# Substitutions in a nanobody against an Acb2/Tad1 hairpin domain protein

The target is an Acb2/Tad1 hairpin domain-containing protein from an unclassified Bendigovirus.

Target sequence: MAEEWDHASQMQRFTEPPNTAVSTWEIREAFCDLAELLMDRLPKNREAFVAMNNLETACLYAVKAAQA

Starting nanobody (VHH), numbered sequentially along the chain: QVQLVESGGGLVQAGDSLRLSCAASGRTDSLKVVAWFRQAPGKEREFVAAINLRRGSTYYADSVRGRFTISKDNAKNTVNLRMNSLKSEDTAIYYCAALEISLRLLFLRPGAYDYWGQGTQVTVSS

Predicted complex (target, then binder):
Amino acid sequence: MAEEWDHASQMQRFTEPPNTAVSTWEIREAFCDLAELLMDRLPKNREAFVAMNNLETACLYAVKAAQA
Amino acid sequence: QVQLVESGGGLVQAGDSLRLSCAASGRTDSLKVVAWFRQAPGKEREFVAAINLRRGSTYYADSVRGRFTISKDNAKNTVNLRMNSLKSEDTAIYYCAALEISLRLLFLRPGAYDYWGQGTQVTVSS
């Protein structure tokens, strides 16, 4: 039986508290949509974990850039 | 096509609460975001609140955060805006807008939205 993603824990990686600048809301929503697509289509394997980790890193820097 | 109809507007006193509803009909399964915008006389249409229909995440303009709550009612296929602690500054025509599923996520701007309702007047007297 294939292990399923813990969606709540994965989505936490891309959400942020309400004090975020308005422009970062759209950025985070785009990353959330993509994270959900990946969890929906990919098995929970090594390559999928790497994809999710890189996605989180990209999101963090995109948000950082928008707040600079 | 999608049709949006707002309801629940009216005249209320400062400090009162009011609940707006946005009923969606047509091909609503393609919608990603529903938002409320408002336009006061002499001002541009401004973002109020939005909800992602699948994920349930919500977003609020600073001027309404803590006072307004956006939610969806899947049974009635409506998106509601509960407005508490109303102020005269909240007087405006409130519009419901819907955005179809796409890779573009510019949901804070009116120009991004595919469908609009006709608006409902909210007037807050002191």

All structures, and the effect of every sequence change, are inferred from computer predictions rather than measured.

## CDR3 and CDR2 at the target's acidic residues

Trial 1 makes L105->Y in the binder's CDR3. The starting design has no reliable placement on the target, so the leucine's contacts are unknown. By the model's reckoning, the variant is a stronger binder than the start, and it becomes the best design so far. Y105 lies against the helical target residues E29, A30 and D33 and hydrogen-bonds to D33. In this sequence, its hydroxyl probably supplies a polar anchor that leucine cannot.

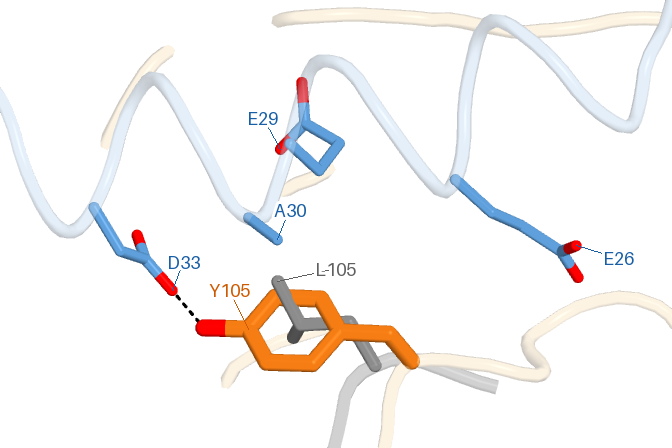
L105->Y beside target E26, E29, A30 and D33, with the old side chain gray, the new one orange and target residues blue. The close-ups each come from a single predicted structure, whose polar contacts are dashed; some don't hold up in repeat predictions, and the text doesn't count them.

Trial 2 makes S57->M in CDR2, where the serine hydrogen-bonds to target W25 and E29. In terms of predicted binding, this is a large step backward, and S57 stays. The variant cannot be placed with confidence. Methionine lacks the hydroxyl, and with its present neighbors the longer chain may be unable to settle where it could compensate.

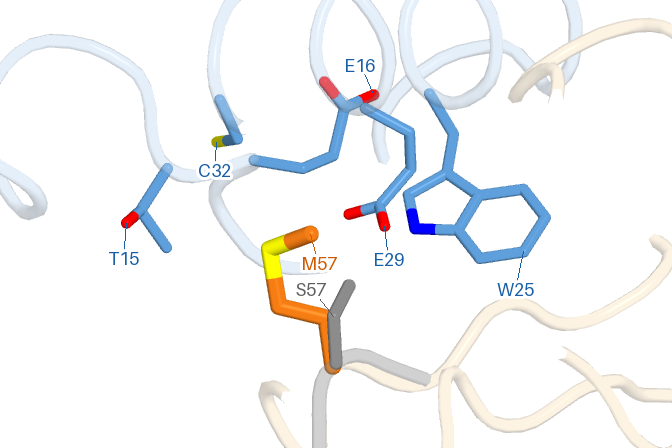
S57->M laid onto the earlier pose, with target T15, E16, W25, E29 and C32.

Trial 3 combines Y105->D and L108->M in CDR3. Y105 holds target D33, while L108 touches target E26 and bonds to it through the backbone. The computed verdict is strongly destabilizing for binding, and neither substitution is kept. No dependable pose emerges. Repulsion between the new aspartate and target E29 and D33 is plausible, though the methionine's share is unknown.

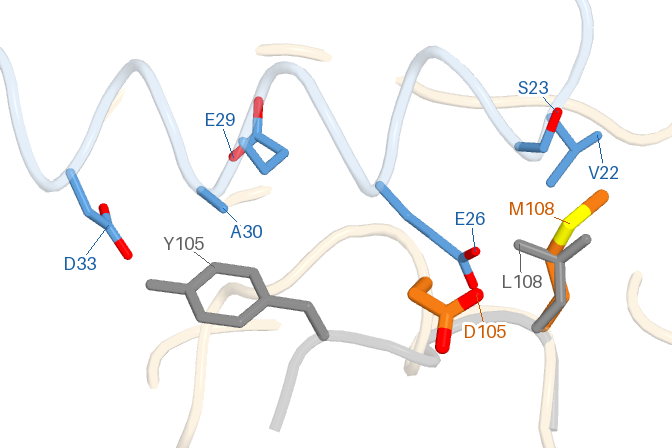
Y105->D and L108->M laid onto the earlier pose, near target V22, E26, E29 and D33.

Trial 4 pairs N52->S in CDR2 with L108->P. N52 hydrogen-bonds to target E29, and the backbone of L108 to target E26. The predicted outcome is a large loss of affinity, and the pair is dropped. The binder's placement becomes uncertain. Serine may be too short to reach E29, and proline has no backbone NH to donate, so either could be responsible.

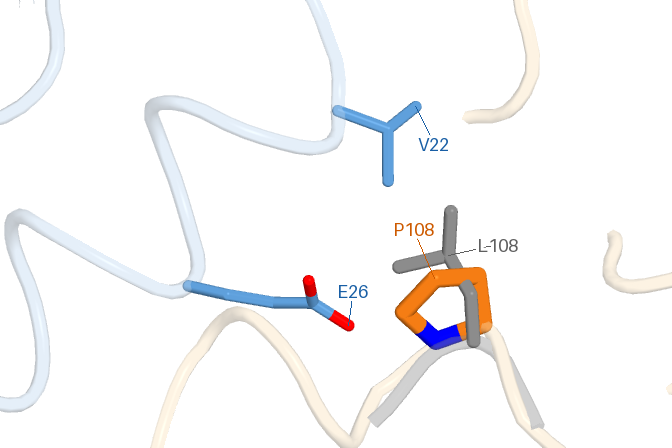
L108->P laid onto the earlier pose, with target V22 and E26.

Trial 5 makes F107->L in CDR3. The phenylalanine rests against target W25, E26 and E29, with a backbone hydrogen bond to E26. Modelled binding drops sharply, so F107 remains. The variant has no trustworthy pose to inspect, but the smaller leucine probably covers this patch less well than a flat aromatic ring.

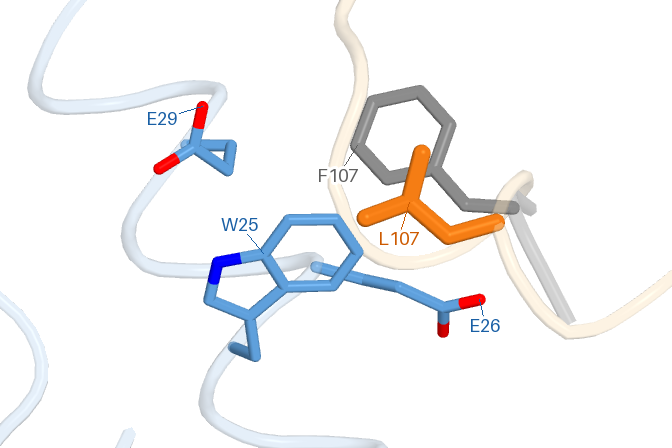
F107->L laid onto the earlier pose, with target W25, E26 and E29.

Trial 6 makes R54->E and S57->D in CDR2. R54 only grazes target D33, while S57 bonds to target W25 and E29. Against the best design so far, the pair is predicted to leave a much poorer binder, and it is discarded. No clear docking position remains. The likely problem is adding negative charge opposite an already acidic surface.

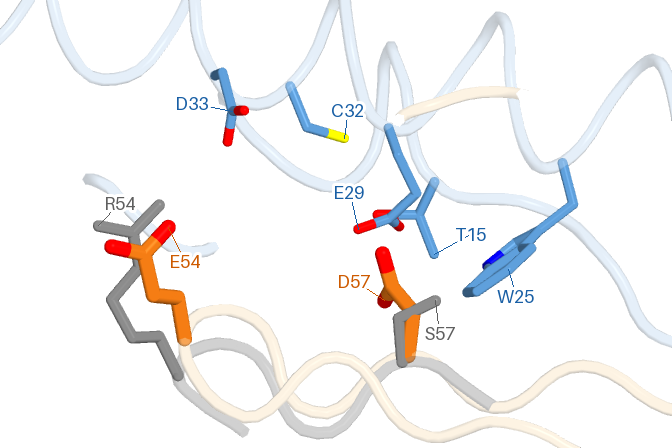
R54->E and S57->D laid onto the earlier pose, near target W25, E29, C32 and D33.

Trial 7 combines S57->D with Y105->L, replacing the binder hydroxyls that face target W25, E29 and D33. By the model's reckoning, this is a far weaker binder, and the trial 1 design stands. Its placement is unresolved. That fits the earlier sequences carrying D57 or L105, though it does not separate their effects.

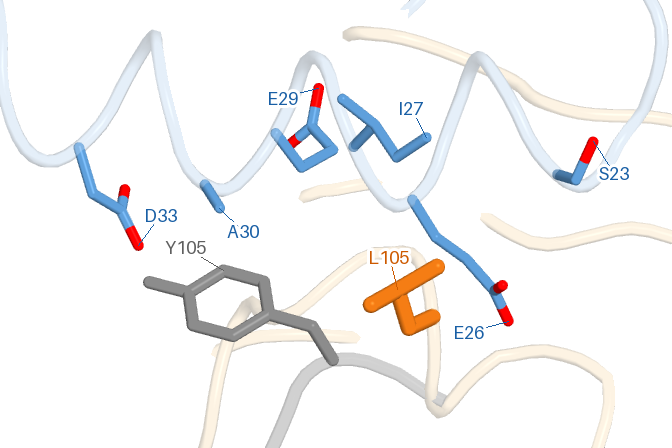
Y105->L laid onto the earlier pose, near target E26, E29, A30 and D33.

## CDR2 around target W25

Trial 8 makes A50->G and Y59->G in CDR2, where both old side chains lean on target W25. In terms of predicted binding, this is a large improvement, and both glycines join Y105 in the best design so far. G50 only brushes W25, and G59 has faint contact with target T20, V22 and W25. However, the binder's framework residue F47 now packs against V22 and W25. Binder R55 also trades a hydrogen bond to the backbone of target E29 for packing against that residue. Removing bulk probably lets the tryptophan settle against F47, although neither glycine can be credited alone.

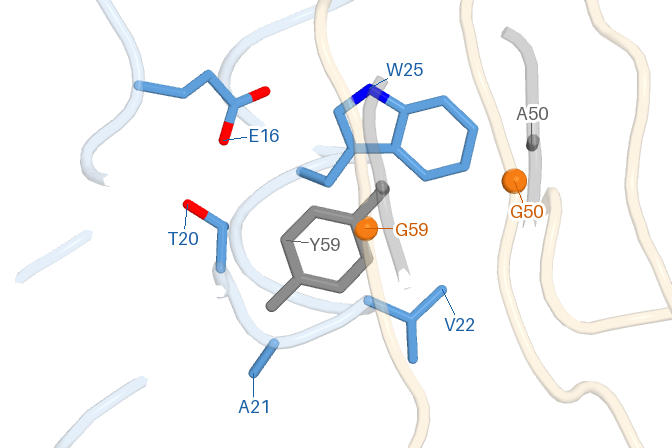
A50->G and Y59->G with target E16, T20, A21, V22 and W25.

## CDR3 and its neighbors along target W25 to D33

Trial 9 makes Y105->E and L106->Y in CDR3. Y105 contacts target E29, A30 and D33, whereas L106 hardly reaches target E26. The computed verdict is strongly destabilizing for binding, and both are set aside. E105 keeps only the packing on A30 and brings its negative charge close to D33, while Y106 is as marginal as the leucine. Repulsion and the lost hydrogen bond are the likelier causes.

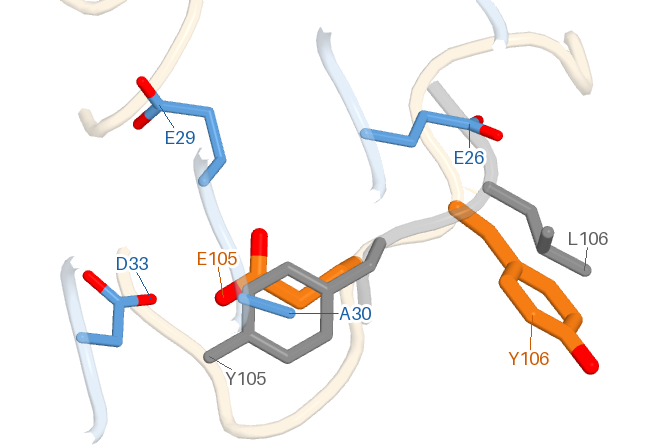
Y105->E and L106->Y with target E26, E29, A30 and D33.

Trial 10 makes Y105->K alone, replacing the ring that lies across target E29, A30 and D33. The predicted outcome is a large loss of affinity, so tyrosine stays. K105 finds no consistent partner, and binder L108 loses its contact with target V22. Opposite charge is apparently not enough here, perhaps because a flexible lysine is readily solvated and packs poorly on this patch.

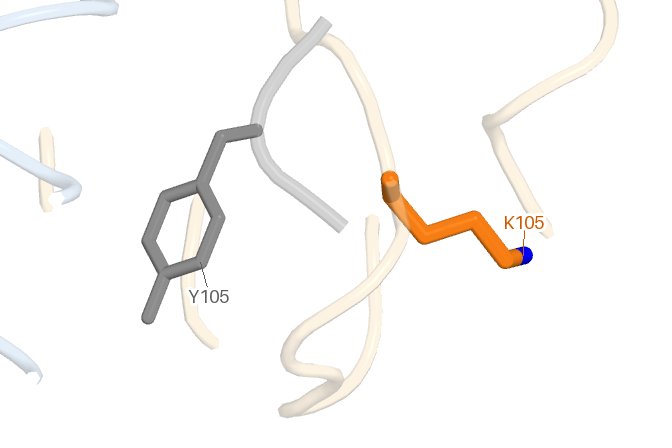
Y105->K, with the old binder laid onto the new pose and no target residue near enough to draw.

Trial 11 combines G59->Y and Y105->F. G59 skims target T20, V22 and W25, and Y105 hydrogen-bonds to target D33. Modelled binding falls steeply, and neither is carried forward. The complex has no dependable arrangement. Restoring the ring at 59 may crowd W25 just as the hydroxyl at 105 is removed.

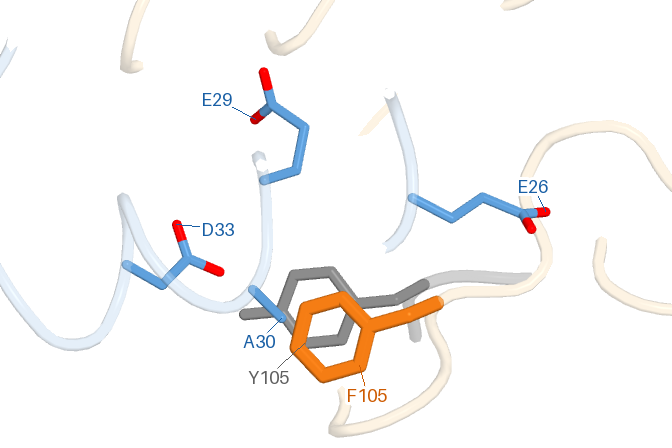
Y105->F with target E26, E29, A30 and D33.

Trial 12 pairs V33->Y in CDR1 with Y105->F. Binder V33 touches target W25, and Y105 spans target E29, A30 and D33. Against the best design so far, the result is predicted to be a much poorer binder, and it is not kept. Binder Y33 packs against W25 and E29 and hydrogen-bonds to E29, and binder L108 gains contact with W25. But F105 retains only A30, and binder R55 no longer packs against E29. The new contacts seem not to offset these losses, though either substitution could carry the cost.

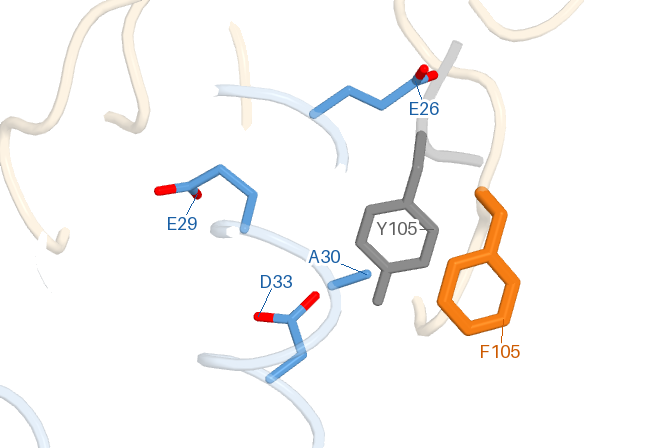
Y105->F beside target E26, E29, A30 and D33.

Trial 13 makes G50->R and Y105->W. G50 scarcely meets target W25, and Y105 bonds to target D33. By the model's reckoning, the variant binds far more weakly, and it is dropped. It cannot be positioned reliably. Arginine may fill the space around W25, and tryptophan may not reproduce the tyrosine's hydrogen-bond geometry.

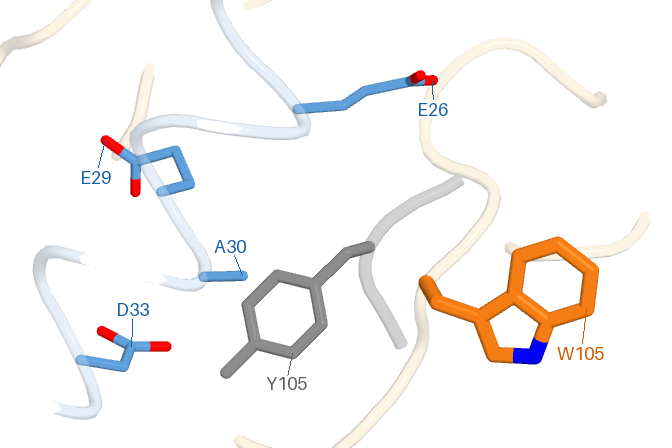
Y105->W laid onto the earlier pose, with target E26, E29, A30 and D33.

Trial 14 makes G59->P and F107->Y. G59 lightly touches target T20, V22 and W25, while F107 sits against target W25, E26 and E29. In terms of predicted binding, this is a large step backward, and the trial 8 design stands. There is no convincing pose to explain why. Proline could strain the backbone, or the added hydroxyl could fit poorly between the two glutamates.

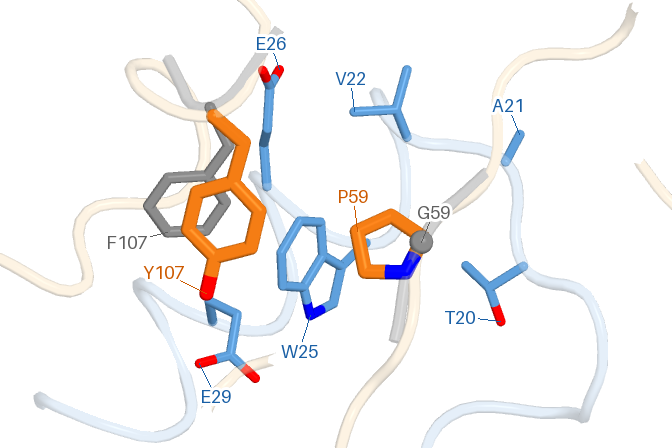
G59->P and F107->Y laid onto the earlier pose, near target T20, V22, W25, E26 and E29.

## The binder loops around target E29

Trial 15 combines S57->M with L108->A. S57 hydrogen-bonds to target W25 and E29, and L108 touches target V22 and E26, with a backbone bond to E26. The computed verdict is stabilizing for binding, and both enter the best design so far. M57 spreads across target T15, W25, R28, E29 and C32 and bonds to W25 through its backbone. A108 keeps the V22 contact and the backbone bond, while binder R55 loses its packing on E29.

The broad methionine contact is a plausible source of the gain, yet the same substitution fares badly in trial 2. The glycines at 50 and 59, the smaller residue at 108, or both may now allow it to fit.

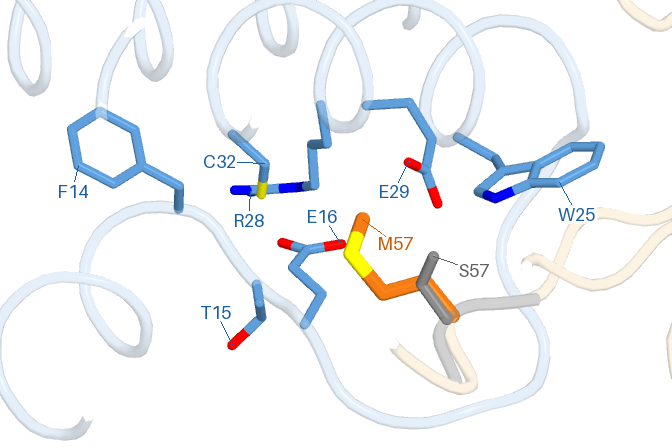
S57->M with target T15, W25, R28, E29 and C32 among the surrounding residues.

Trial 16 makes Y105->V, again replacing the residue that covers target E29, A30 and D33. The predicted outcome is essentially no change in affinity, and Y105 is retained. V105 touches only A30, but binder M57 now reaches target E16, and the backbone of binder T58 hydrogen-bonds to it. These contacts may compensate, suggesting that the bond to D33 matters less in this background.

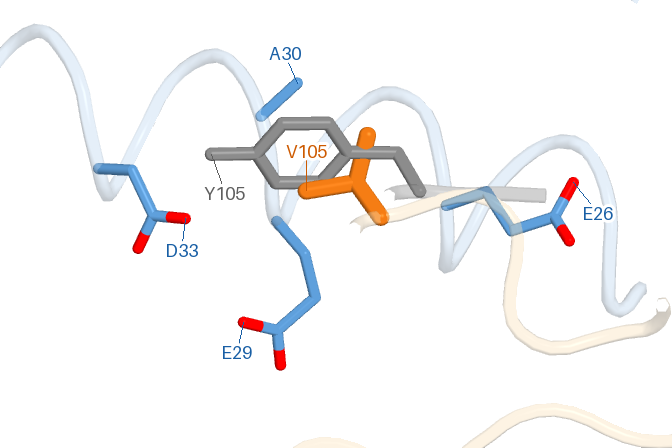
Y105->V with target E26, E29, A30 and D33.

Trial 17 makes V33->K and F107->L. Both old residues touch target W25, and F107 also meets target E26 and E29. Modelled binding drops, and neither is kept. Binder K33 packs against W25 and E29 and forms a salt bridge with E29, but neighboring K32 loses its salt bridge with target D33. L107 keeps the same partners as phenylalanine. The exchange of salt bridges or a looser leucine fit may be responsible, and the contacts do not settle which.

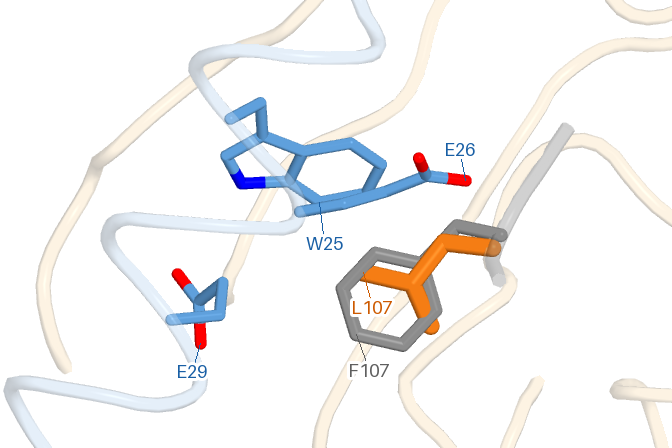
F107->L with target W25, E26 and E29.

## The whole interface

The best design overall comes from trial 15 and carries A50->G, S57->M, Y59->G, L105->Y and L108->A. It is predicted to bind far better than the start, with moderate confidence in the modelled interface.

Final sequence: QVQLVESGGGLVQAGDSLRLSCAASGRTDSLKVVAWFRQAPGKEREFVAGINLRRGMTGYADSVRGRFTISKDNAKNTVNLRMNSLKSEDTAIYYCAALEISLRYLFARPGAYDYWGQGTQVTVSS

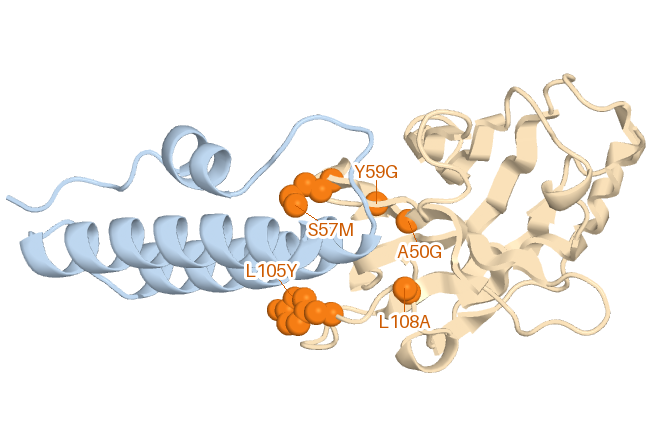
The final complex, with the target pale blue, the binder pale orange and side chains that differ from the start as orange spheres.

The predictions favor a binder that surrounds target W25 with nonpolar side chains while leaving it room. Binder V33, F47, M57 and F107 supply the packing, with glycines at 50 and 59 favored as a pair. Phenylalanine is preferred over leucine at 107. Methionine at 57 is favored only in the design that also has those glycines and A108.

Along the target's acidic helical face, the favored design offers hydrogen-bond donors and well-placed positive charges. Binder N52 bonds to target E29, and the backbones at 107 and 108 bond to target E26. Salt bridges join binder K32 to target D33, R54 to target E36, and R55 to target E29, D33 and E36. Tyrosine is the best-supported choice at 105, although valine does about as well once M57 and A108 are present. The binder's framework residues Y60, R65 and G66 meet target N19 to V22, but their importance is untested.

The predictions disfavor lysine at 105 and variants with acidic residues at 54, 57 or 105, bulk at 33, 50 or 59, or proline at 59 or 108. Apart from the lysine, these warnings rest on paired substitutions, so each is less certain individually.